Engineer: The target is a phage tail protein from Clostridium, and the sequence may be one domain of it.
Target sequence: MIVNNIDIKTYGASVSNKLIQPSEIDIKKSKVGNIYNQLSSKVGFKKITIKILFEAIDRNTAYKNISNFMANFIDEVDIKFNNLEHYFHVYLTSSSIDDTEFDEWLYLNLELDGYEYGEEVVEVMDGVTEKTIFVKGNMPTPCIIEITPKADLSEVILKGFGDDSIVVRNLVKGNTVVIDGVTGKVTCNGINKFGEVDMWEFPRLKVGENKVIFDKNLFNLKIKYVKKYI
Starting binder, a 79-residue minibinder: MTKEELKRLYKKYSNEFYEMVQNGPTEEEIERLHKEYLEFYNVMAILFYLGIGVTESQFRVAAPMLELIEEYREEVRRR

Backbone model:
Amino acid sequence: MIVNNIDIKTYGASVSNKLIQPSEIDIKKSKVGNIYNQLSSKVGFKKITIKILFEAIDRNTAYKNISNFMANFIDEVDIKFNNLEHYFHVYLTSSSIDDTEFDEWLYLNLELDGYEYGEEVVEVMDGVTEKTIFVKGNMPTPCIIEITPKADLSEVILKGFGDDSIVVRNLVKGNTVVIDGVTGKVTCNGINKFGEVDMWEFPRLKVGENKVIFDKNLFNLKIKYVKKYI
Amino acid sequence: MTKEELKRLYKKYSNEFYEMVQNGPTEEEIERLHKEYLEFYNVMAILFYLGIGVTESQFRVAAPMLELIEEYREEVRRR
């Protein structure tokens, strides 16, 4: 198991057992007579349980290795299991330690909440006004739009990233605008540009076919996303 | 409140804000916008946390807009 690019073997640790539950689905409904109407649905976190064996030369070292390992979970972390294709972005909800029959070996039990994601995909467009993008995951995914103008542009209109258009204003040749639907930030060369972008929602892609359309073509455009799974 | 009503209100407030920035508002004008937008923002936040009609991608727009209005309000007050 890899935790934030670190193999847990560095702590004398190995995965004994793991279980990945599907995402919770919270559905709001109303009943009028014998008819149910769906008001909303919300996809919750996947629950992940992991049992980890810590092997050390003595019990004090086992406790120390567990402590050092647990420091990774102060913030949200990325996990990769050796035998699973996808990644997990998770936070710790509970932990406990169990004895083994050997004094120097301890089990660490973790409960984690998070989501499952695939490798980053980068779609590149240069000098075009449209493209069709096929998203293979099973969940709509936020995306990152990177616009590098080839000339100064007063505005660019982007369509297909939501229910409404995105209008980007005051683009300068060679200065990349980043509309980050993952973090909810808009920057140009690291400087906040949110006030020069008119949008109702941050960019996202649907599962399957997405037709993206631009009113101009005087730019290189990159769309970055990860495939999300419930 | 419907998704279309929420979108119309957001567009109304964002357009008013951008016009104020371009034209230079009175203190009274920016105070009114701030009060009304904060009420709208609180509605957006409640609907988002209840999972009713407001997505994460939409709510992520509402918060930075409030920050811009508050920052500009403080600039106007200092003049």
């Amino acid at each position: 198991m890899i935790v934030n690019n670190i193999d847990i073997k560095t702590y004398g640790a190995s995965v004994s057992n793991k279980l990945i539950q599907p995402s919770e689905i919270d559905i709001k409904k109303s009943k009028v007579g014998n008819i149910y109407n769906q008001l909303s649905s919300k996809v919750g976190f996947k629950k992940i349980t992991i049992k980890i064996l810590f092997e050390a030369i003595d019990r004090n070292t086992a406790y120390k290795n567990i402590s050092n390992f647990m420091a990774n979970f102060i913030d949200e972390v990325d996990i990769k299991f050796n035998n699973l294709e996808h990644y997990f972005h998770v936070y710790l909800t509970s932990s406990s330690i169990d004895d083994t029959e050997f004094d120097e070996w301890l089990y660490l039990n973790l409960e984690l909440d998070g989501y499952e994601y695939g490798e980053e995909v980068v779609e590149v467009m240069d000098g075009v006004t449209e493209k069709t993008i096929f998203v293979k995951g099973n969940m709509p995914t936020p995306c990152i739009i990177e616009i590098t103008p080839k000339a100064d542009l007063s505005e660019v209109i982007l369509k297909g990233f939501g229910d409404d258009s995105i209008v980007v204003r005051n683009l300068v040749k060679g200065n990349t605008v980043v509309i980050d639907g993952v973090t909810g930030k808009v920057t140009c060369n690291g400087i906040n540009k949110f006030g020069e972008v008119d949008m109702w929602e941050f960019p996202r892609l649907k599962v399957g076919e997405n037709k993206v359309i631009f009113d101009k073509n005087l730019f290189n455009l990159k769309i970055k996303y990860v495939k999300k799974y419930i | 409140m419907t998704k279309e009503e929420l979108k119309r209100l957001y567009k109304k407030y964002s357009n008013e804000f951008y016009e104020m920035v371009q034209n230079g508002p009175t203190e009274e004008e920016i105070e009114r916008l701030h009060k009304e937008y904060l009420e709208f923002y609180n509605v957006m936040a409640i609907l988002f946390y209840l999972g009713i009609g407001v997505t994460e991608s939409q709510f992520r727009v509402a918060a930075p807009m409030l920050e811009l209005i508050e920052e500009y309000r403080e600039e106007v007050r200092r003049r």

Analyst: Every structure and every effect discussed here is computed, the effects from interface scores; none comes from an experiment.

Engineer: The first step pairs Y10D with Y49H. Tyr10, on the binder's helix 1, packs against the target's Trp200; Tyr49, on helix 2, only grazes the target's Lys42. True or false: the pair boosts predicted affinity?

Analyst: False; predicted affinity goes down. The model can't place the changed binder reliably, so there are no new contacts to read. Asp10 is small and charged where an aromatic ring covered Trp200, which probably hurts, though Y49H could contribute.

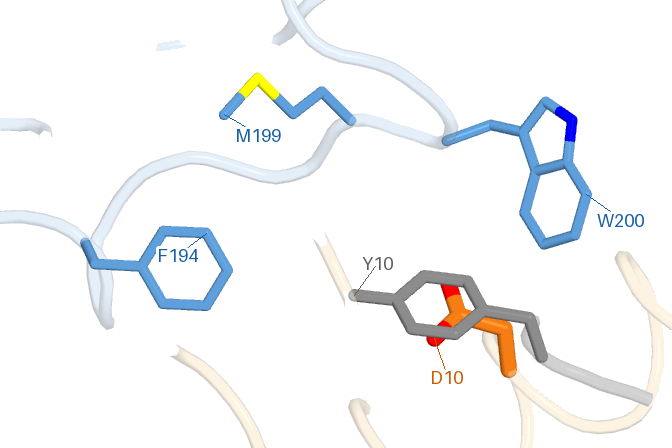
Close-up of Y10D, with the old side chain gray, the new one orange, and the target's Phe194, Met199 and Trp200 blue. Throughout, dashed lines are the polar contacts of just the one model drawn; the text goes by what most predictions agree on, which may be fewer bonds.

Engineer: So the start remains the current lead. Now S57E with M65F, both on helix 3. Ser57 hydrogen-bonds to the target's Glu201, packs on Phe202 and shares a backbone-to-backbone hydrogen bond with it. Met65 packs on the target's Phe194. Would you expect this variant to bind less well than the current lead?

Analyst: No, comparable binding is predicted. Glu57 gives up the bond to Glu201 but keeps the backbone one to Phe202, and it now lies against the target's Arg204. Phe65 still covers Phe194. Opposite charges at Glu57 and Arg204 may offset what is lost. The lead stays as it is.

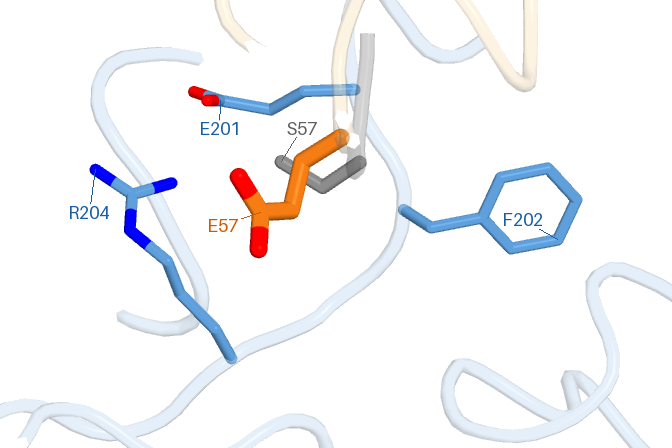
Close-up of S57E, with the target's Glu201, Phe202 and Arg204.

Engineer: Back to helix 1: Y10V, together with Y49D. Tyr10 is on Trp200 and Tyr49 at the edge of Lys42, as before. Is this variant a poorer predicted binder than the current lead?

Analyst: Yes, a much poorer one. Again the model settles on no dependable arrangement. Val10 is greasy but has no ring, so the loss of aromatic cover on Trp200 is a likely factor. Y49D came along, so the blame can't be divided.

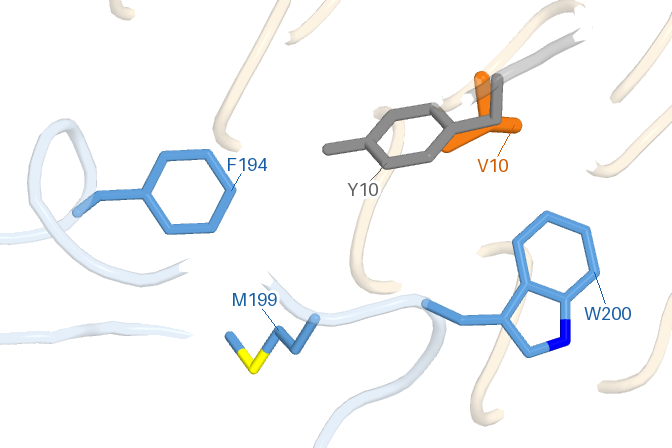
Close-up of Y10V, with the target's Phe194, Met199 and Trp200.

Engineer: Next, Y10D returns with a different partner, F48L. Phe48 is on helix 2 and, like Tyr49, just reaches Lys42. True or false: this pair raises predicted affinity?

Analyst: False; predicted affinity drops sharply. The binding arrangement is uncertain once more, so contacts can't be compared. The step fits the idea that Asp10 is a poor neighbor for Trp200, but it doesn't isolate it from F48L.

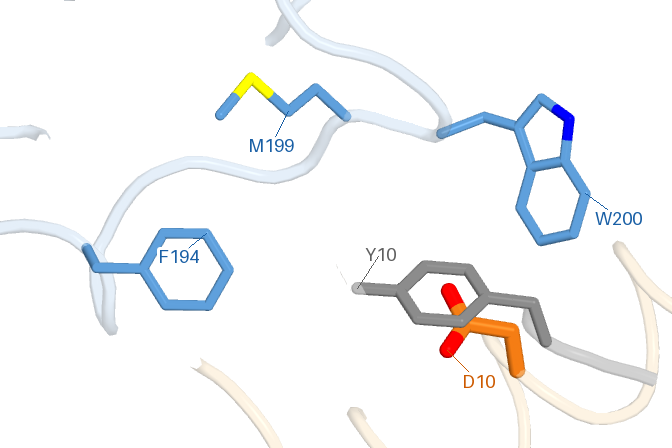
Close-up of Y10D, made here alongside F48L, with the target's Phe194, Met199 and Trp200.

Engineer: A single mutation, then: K7D. Lys7, on helix 1, packs on the target's Trp200. Would you expect weaker binding than the current lead's?

Analyst: Yes, far weaker binding is predicted, with no trustworthy placement. The target's Asp164 and Asp198 are nearby, both paired with the binder's Lys11. Swapping a positive charge for a negative one beside them probably brings repulsion.

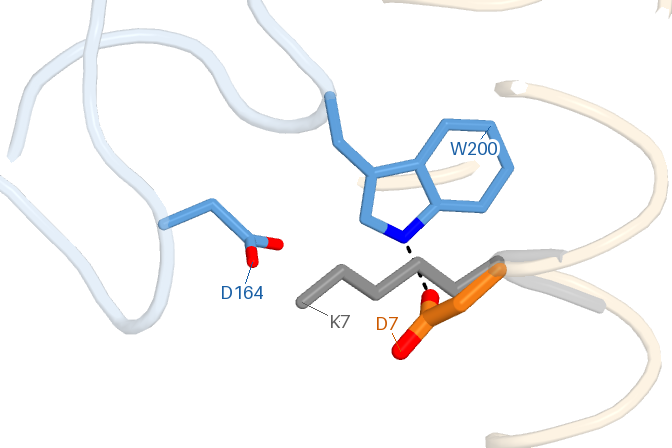
Close-up of K7D, with the target's Asp164 and Trp200.

Engineer: Y10I, by itself this time. The old residue is still the Tyr10 that packs on Trp200. Is it a poorer predicted binder than the current lead?

Analyst: Yes, far poorer, and the pose is unreliable. With no second mutation to share the blame, this one isolates the position: a bulky greasy side chain doesn't replace the tyrosine. The missing aromatic ring is the likely reason.

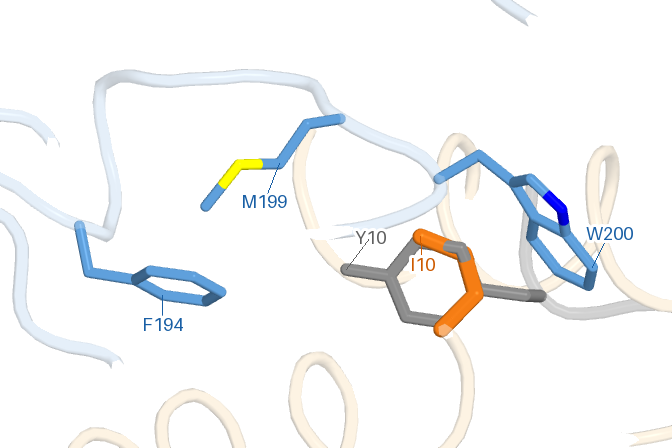
Close-up of Y10I, with the target's Phe194, Met199 and Trp200.

Engineer: Now R60N with V61F, on helix 3. Arg60's side chain hydrogen-bonds to the backbone of the target's Val182 and Thr183, and it packs on Thr183 and Phe202. Val61 nestles among the target's Phe194, Met199, Trp200, Glu201 and Phe202. True or false: predicted affinity goes up?

Analyst: False; it falls a long way, and the model loses a clear pose. Asn60 is shorter and uncharged, while Phe61 is much larger than the valine it replaces. Either could do the damage, and this step can't separate them.

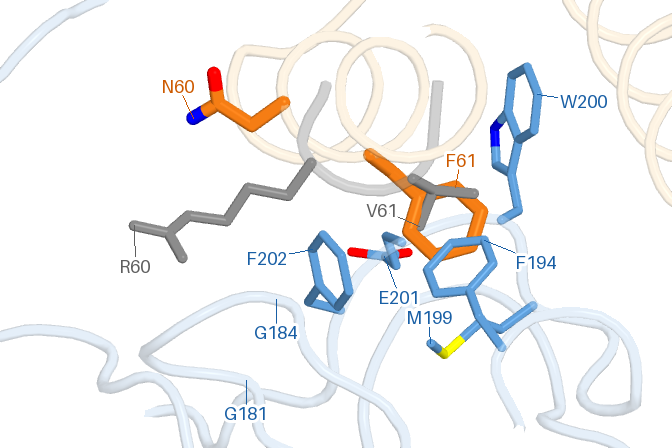
Close-up of V61F and R60N, with the target's Gly181, Gly184, Phe194, Met199, Trp200, Glu201 and Phe202.

Engineer: Y18L, on helix 1. Tyr18 packs on the target's Gly195 and its side chain hydrogen-bonds to that residue's backbone. Would you expect this variant to bind less well than the current lead?

Analyst: No, about equal binding is predicted. Leu18 makes no lasting contact with the target, so the tyrosine's hydrogen bond seems to contribute little here. The lead is unchanged.

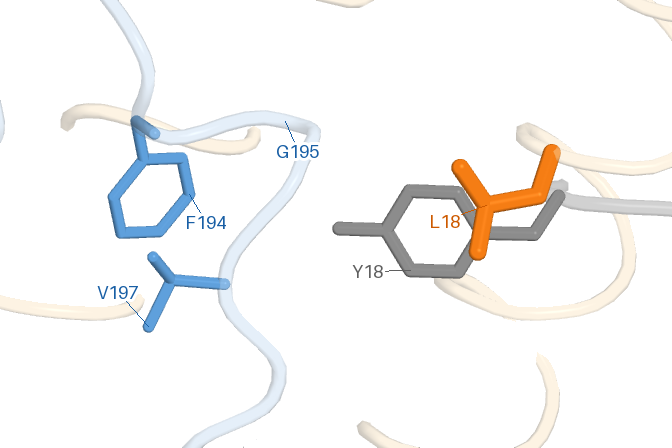
Close-up of Y18L, with the target's Phe194, Gly195 and Val197.

Engineer: M65Q, on helix 3. Met65 packs on Phe194. Is the glutamine variant a poorer predicted binder than the current lead?

Analyst: No, it is a better one, so M65Q is carried forward. Gln65 itself only brushes Phe194. Elsewhere, Tyr18 leaves Gly195 for the target's Arg169, Arg60 gains a hydrogen bond to the backbone of Gly181, and Gln58 loses its packing on Glu201. These contacts don't clearly explain the gain.

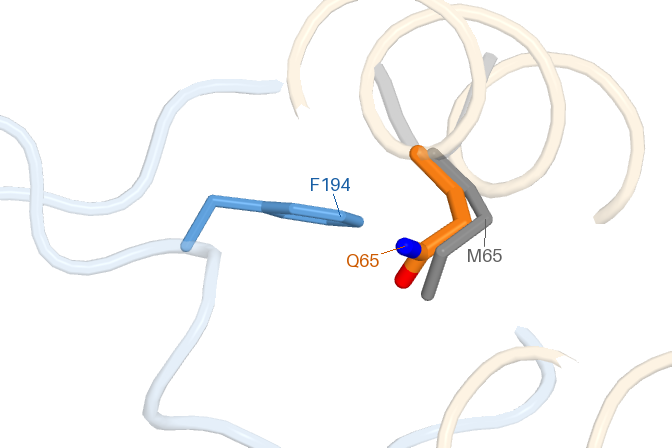
Close-up of M65Q, with the target's Phe194.

Engineer: On top of M65Q, then, K3E and P64L. Lys3, on helix 1, is at the margin of Trp200; Pro64, on helix 3, packs on Phe194. True or false: the pair boosts predicted affinity?

Analyst: True; predicted affinity goes up strongly, and both mutations join the lead. Glu3 now hydrogen-bonds to Trp200, and Leu64 covers Phe202 as well as Phe194. Ser57 trades its bonds for a side-chain one to Phe202's backbone, and Arg60 packs on Gly184. Extra greasy contact from Leu64 is a plausible cause, but the two mutations weren't tested apart.

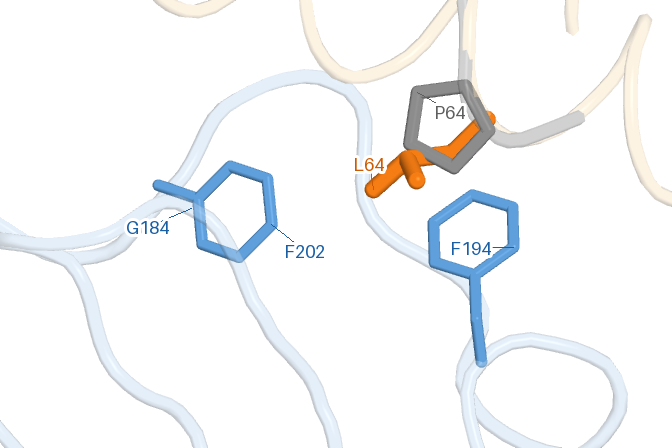
Close-up of P64L, with the target's Gly184, Phe194 and Phe202.

Engineer: With M65Q, K3E and P64L in place, L50M. Leu50, at helix 2, has only slight contact with the target's Lys28. Would you expect weaker binding than the current lead's?

Analyst: No, comparable binding is predicted. Met50 has the same slight contact, and one greasy side chain replacing another at the rim probably changes little.

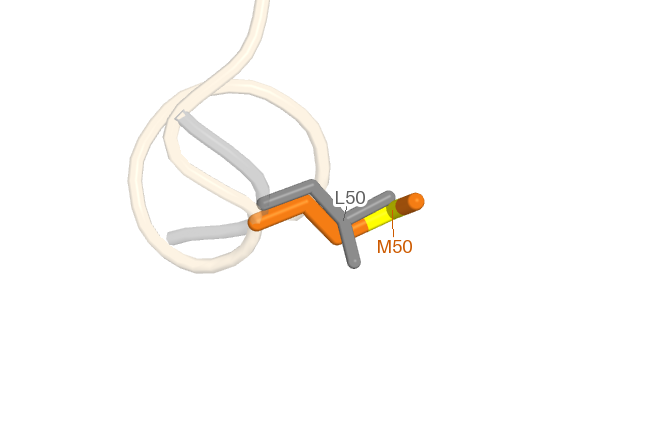
Close-up of L50M, where no target residue is close enough to be drawn.

Engineer: The same position again, as L50K, with N15K on helix 1. Asn15 comes just within reach of the target's Asp198. Is this variant a poorer predicted binder than the current lead?

Analyst: No, an equivalent one. Lys15 finds no stable partner on the target, and Lys50 stays at the fringe of Lys28. With so little contact before or after, a flat result is unsurprising, and the lead holds.

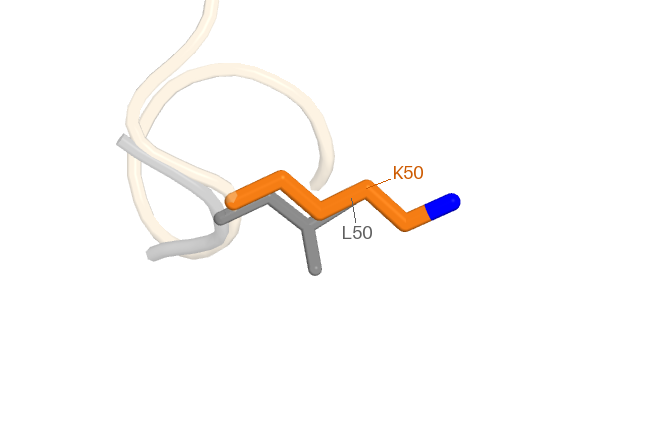
Close-up of L50K, where no target residue is close enough to be drawn.

Engineer: K7L with L68M. In the current lead, Lys7 packs on Asp164 and Trp200 and forms a salt bridge with Asp164. Leu68, on helix 3, packs on Phe194. True or false: predicted affinity rises?

Analyst: False; it falls steeply. Leu7 still packs on both residues, but the salt bridge is gone. Met68 keeps to Phe194. Glu3's bond to Trp200 and Arg60's packing on Gly184 also disappear. Losing the positive charge at position 7 is the likelier culprit, given what K7D did, though L68M isn't cleared.

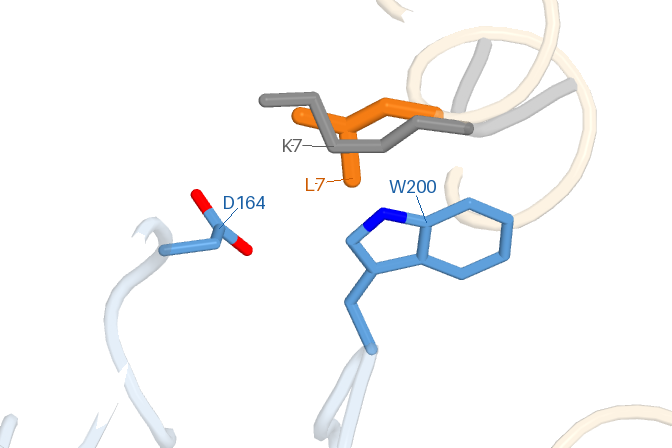
Close-up of K7L, with the target's Asp164 and Trp200.

Engineer: F48Y with L64N. Phe48 touches Lys42 only lightly, while Leu64 packs on Phe194 and Phe202. Would you expect this variant to bind less well than the current lead?

Analyst: No, similar binding is predicted. Tyr48 has no steady contact. Asn64 stays on Phe194, leaves Phe202, and hydrogen-bonds through its side chain to Gly184's backbone. That polar contact may make up for the lost greasy one. The lead keeps Phe48 and Leu64.

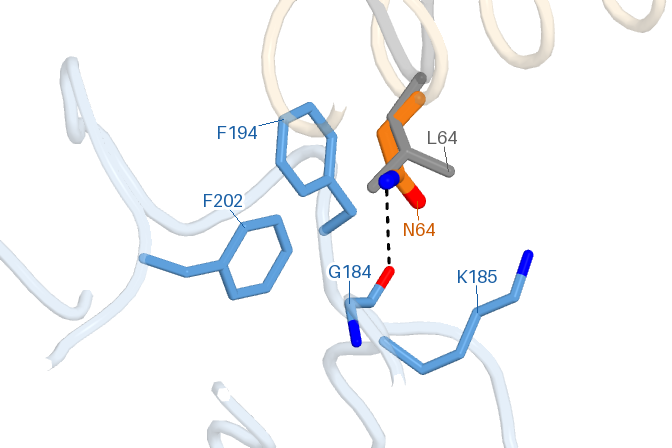
Close-up of L64N, with the target's Gly184, Lys185, Phe194 and Phe202.

Engineer: Y10F with G51L. Tyr10 packs on Trp200; Gly51, in a loop, hydrogen-bonds through its backbone to the target's Ser40. Is this variant a poorer predicted binder than the current lead?

Analyst: No, an equivalent one. Phe10 still packs on Trp200, which suggests the ring matters more than the hydroxyl. Leu51 keeps the backbone bond and adds packing on Lys28, with no overall gain.

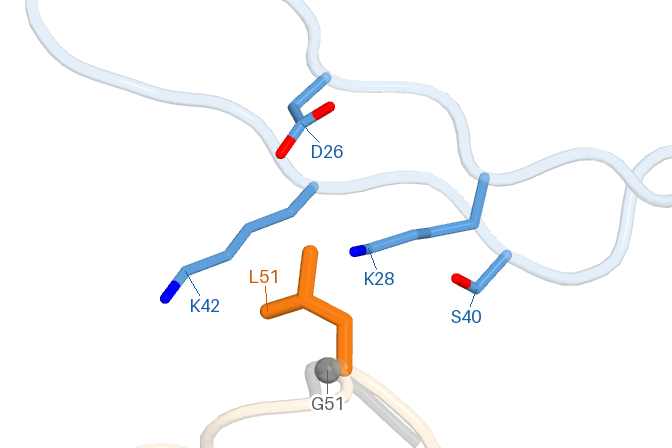
Close-up of G51L, with the target's Asp26, Lys28, Ser40 and Lys42.

Engineer: Q58D, on helix 3. Gln58 packs on Trp200. True or false: the mutation boosts predicted affinity?

Analyst: False; predicted affinity goes down severely, and no reliable pose emerges. Asp58 is shorter and negatively charged, and the target's Glu201 is close by, so repulsion is a reasonable guess.

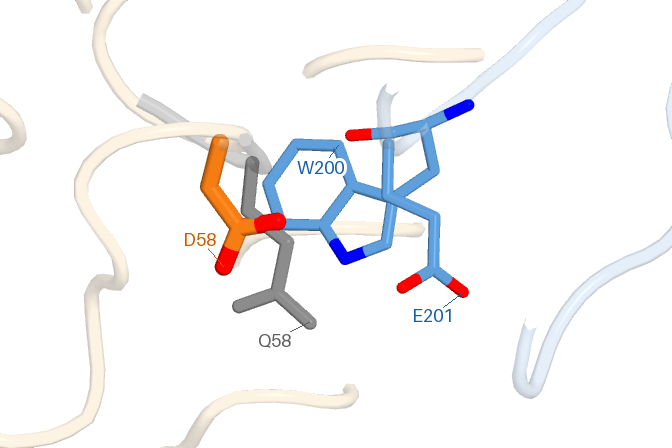
Close-up of Q58D, with the target's Trp200 and Glu201.

Engineer: Which design comes out on top?

Analyst: The one carrying M65Q, K3E and P64L, predicted to bind far better than the start.
Best design: MTEEELKRLYKKYSNEFYEMVQNGPTEEEIERLHKEYLEFYNVMAILFYLGIGVTESQFRVAALQLELIEEYREEVRRR

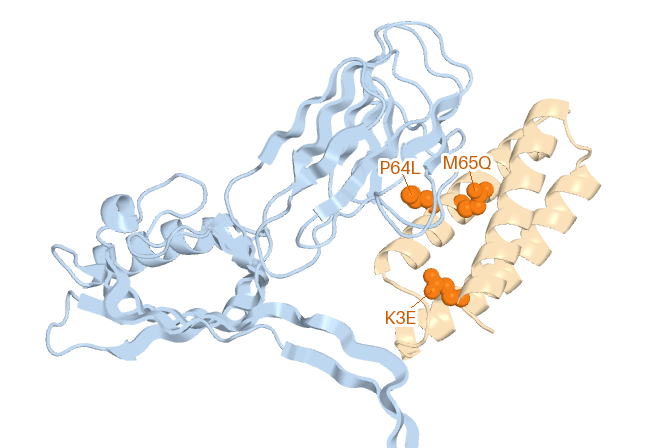
The whole final complex, target pale blue and binder pale orange, with the side chains that differ from the start as orange spheres.

Engineer: What does this target want from a binder?

Analyst: The predictions favor an aromatic residue at position 10, against Trp200: Tyr and Phe both serve, while Ile fails alone and Val and Asp fail in pairs. Position 7 wants a positive charge near Asp164. Asp is bad there, and Leu looks bad, though it was tested with L68M. Keep Gln58, since Asp beside Trp200 and Glu201 is heavily penalized.

Arg60 and Val61 sit at the heart of the helix 3 contact. Changing both together is costly, so leave them alone unless each is tested singly. At position 64, Leu and Asn both look workable over Phe194, but Leu's advantage over Pro is tangled up with K3E. Gln at 65 is favored over Met for reasons the contacts don't show.

Positions 18 and 50 tolerate change, and 51 appears to, at least alongside Y10F. They offer room for other needs, but little predicted affinity. Above all, avoid putting negative charge at 7 or 58, or giving up the ring at 10.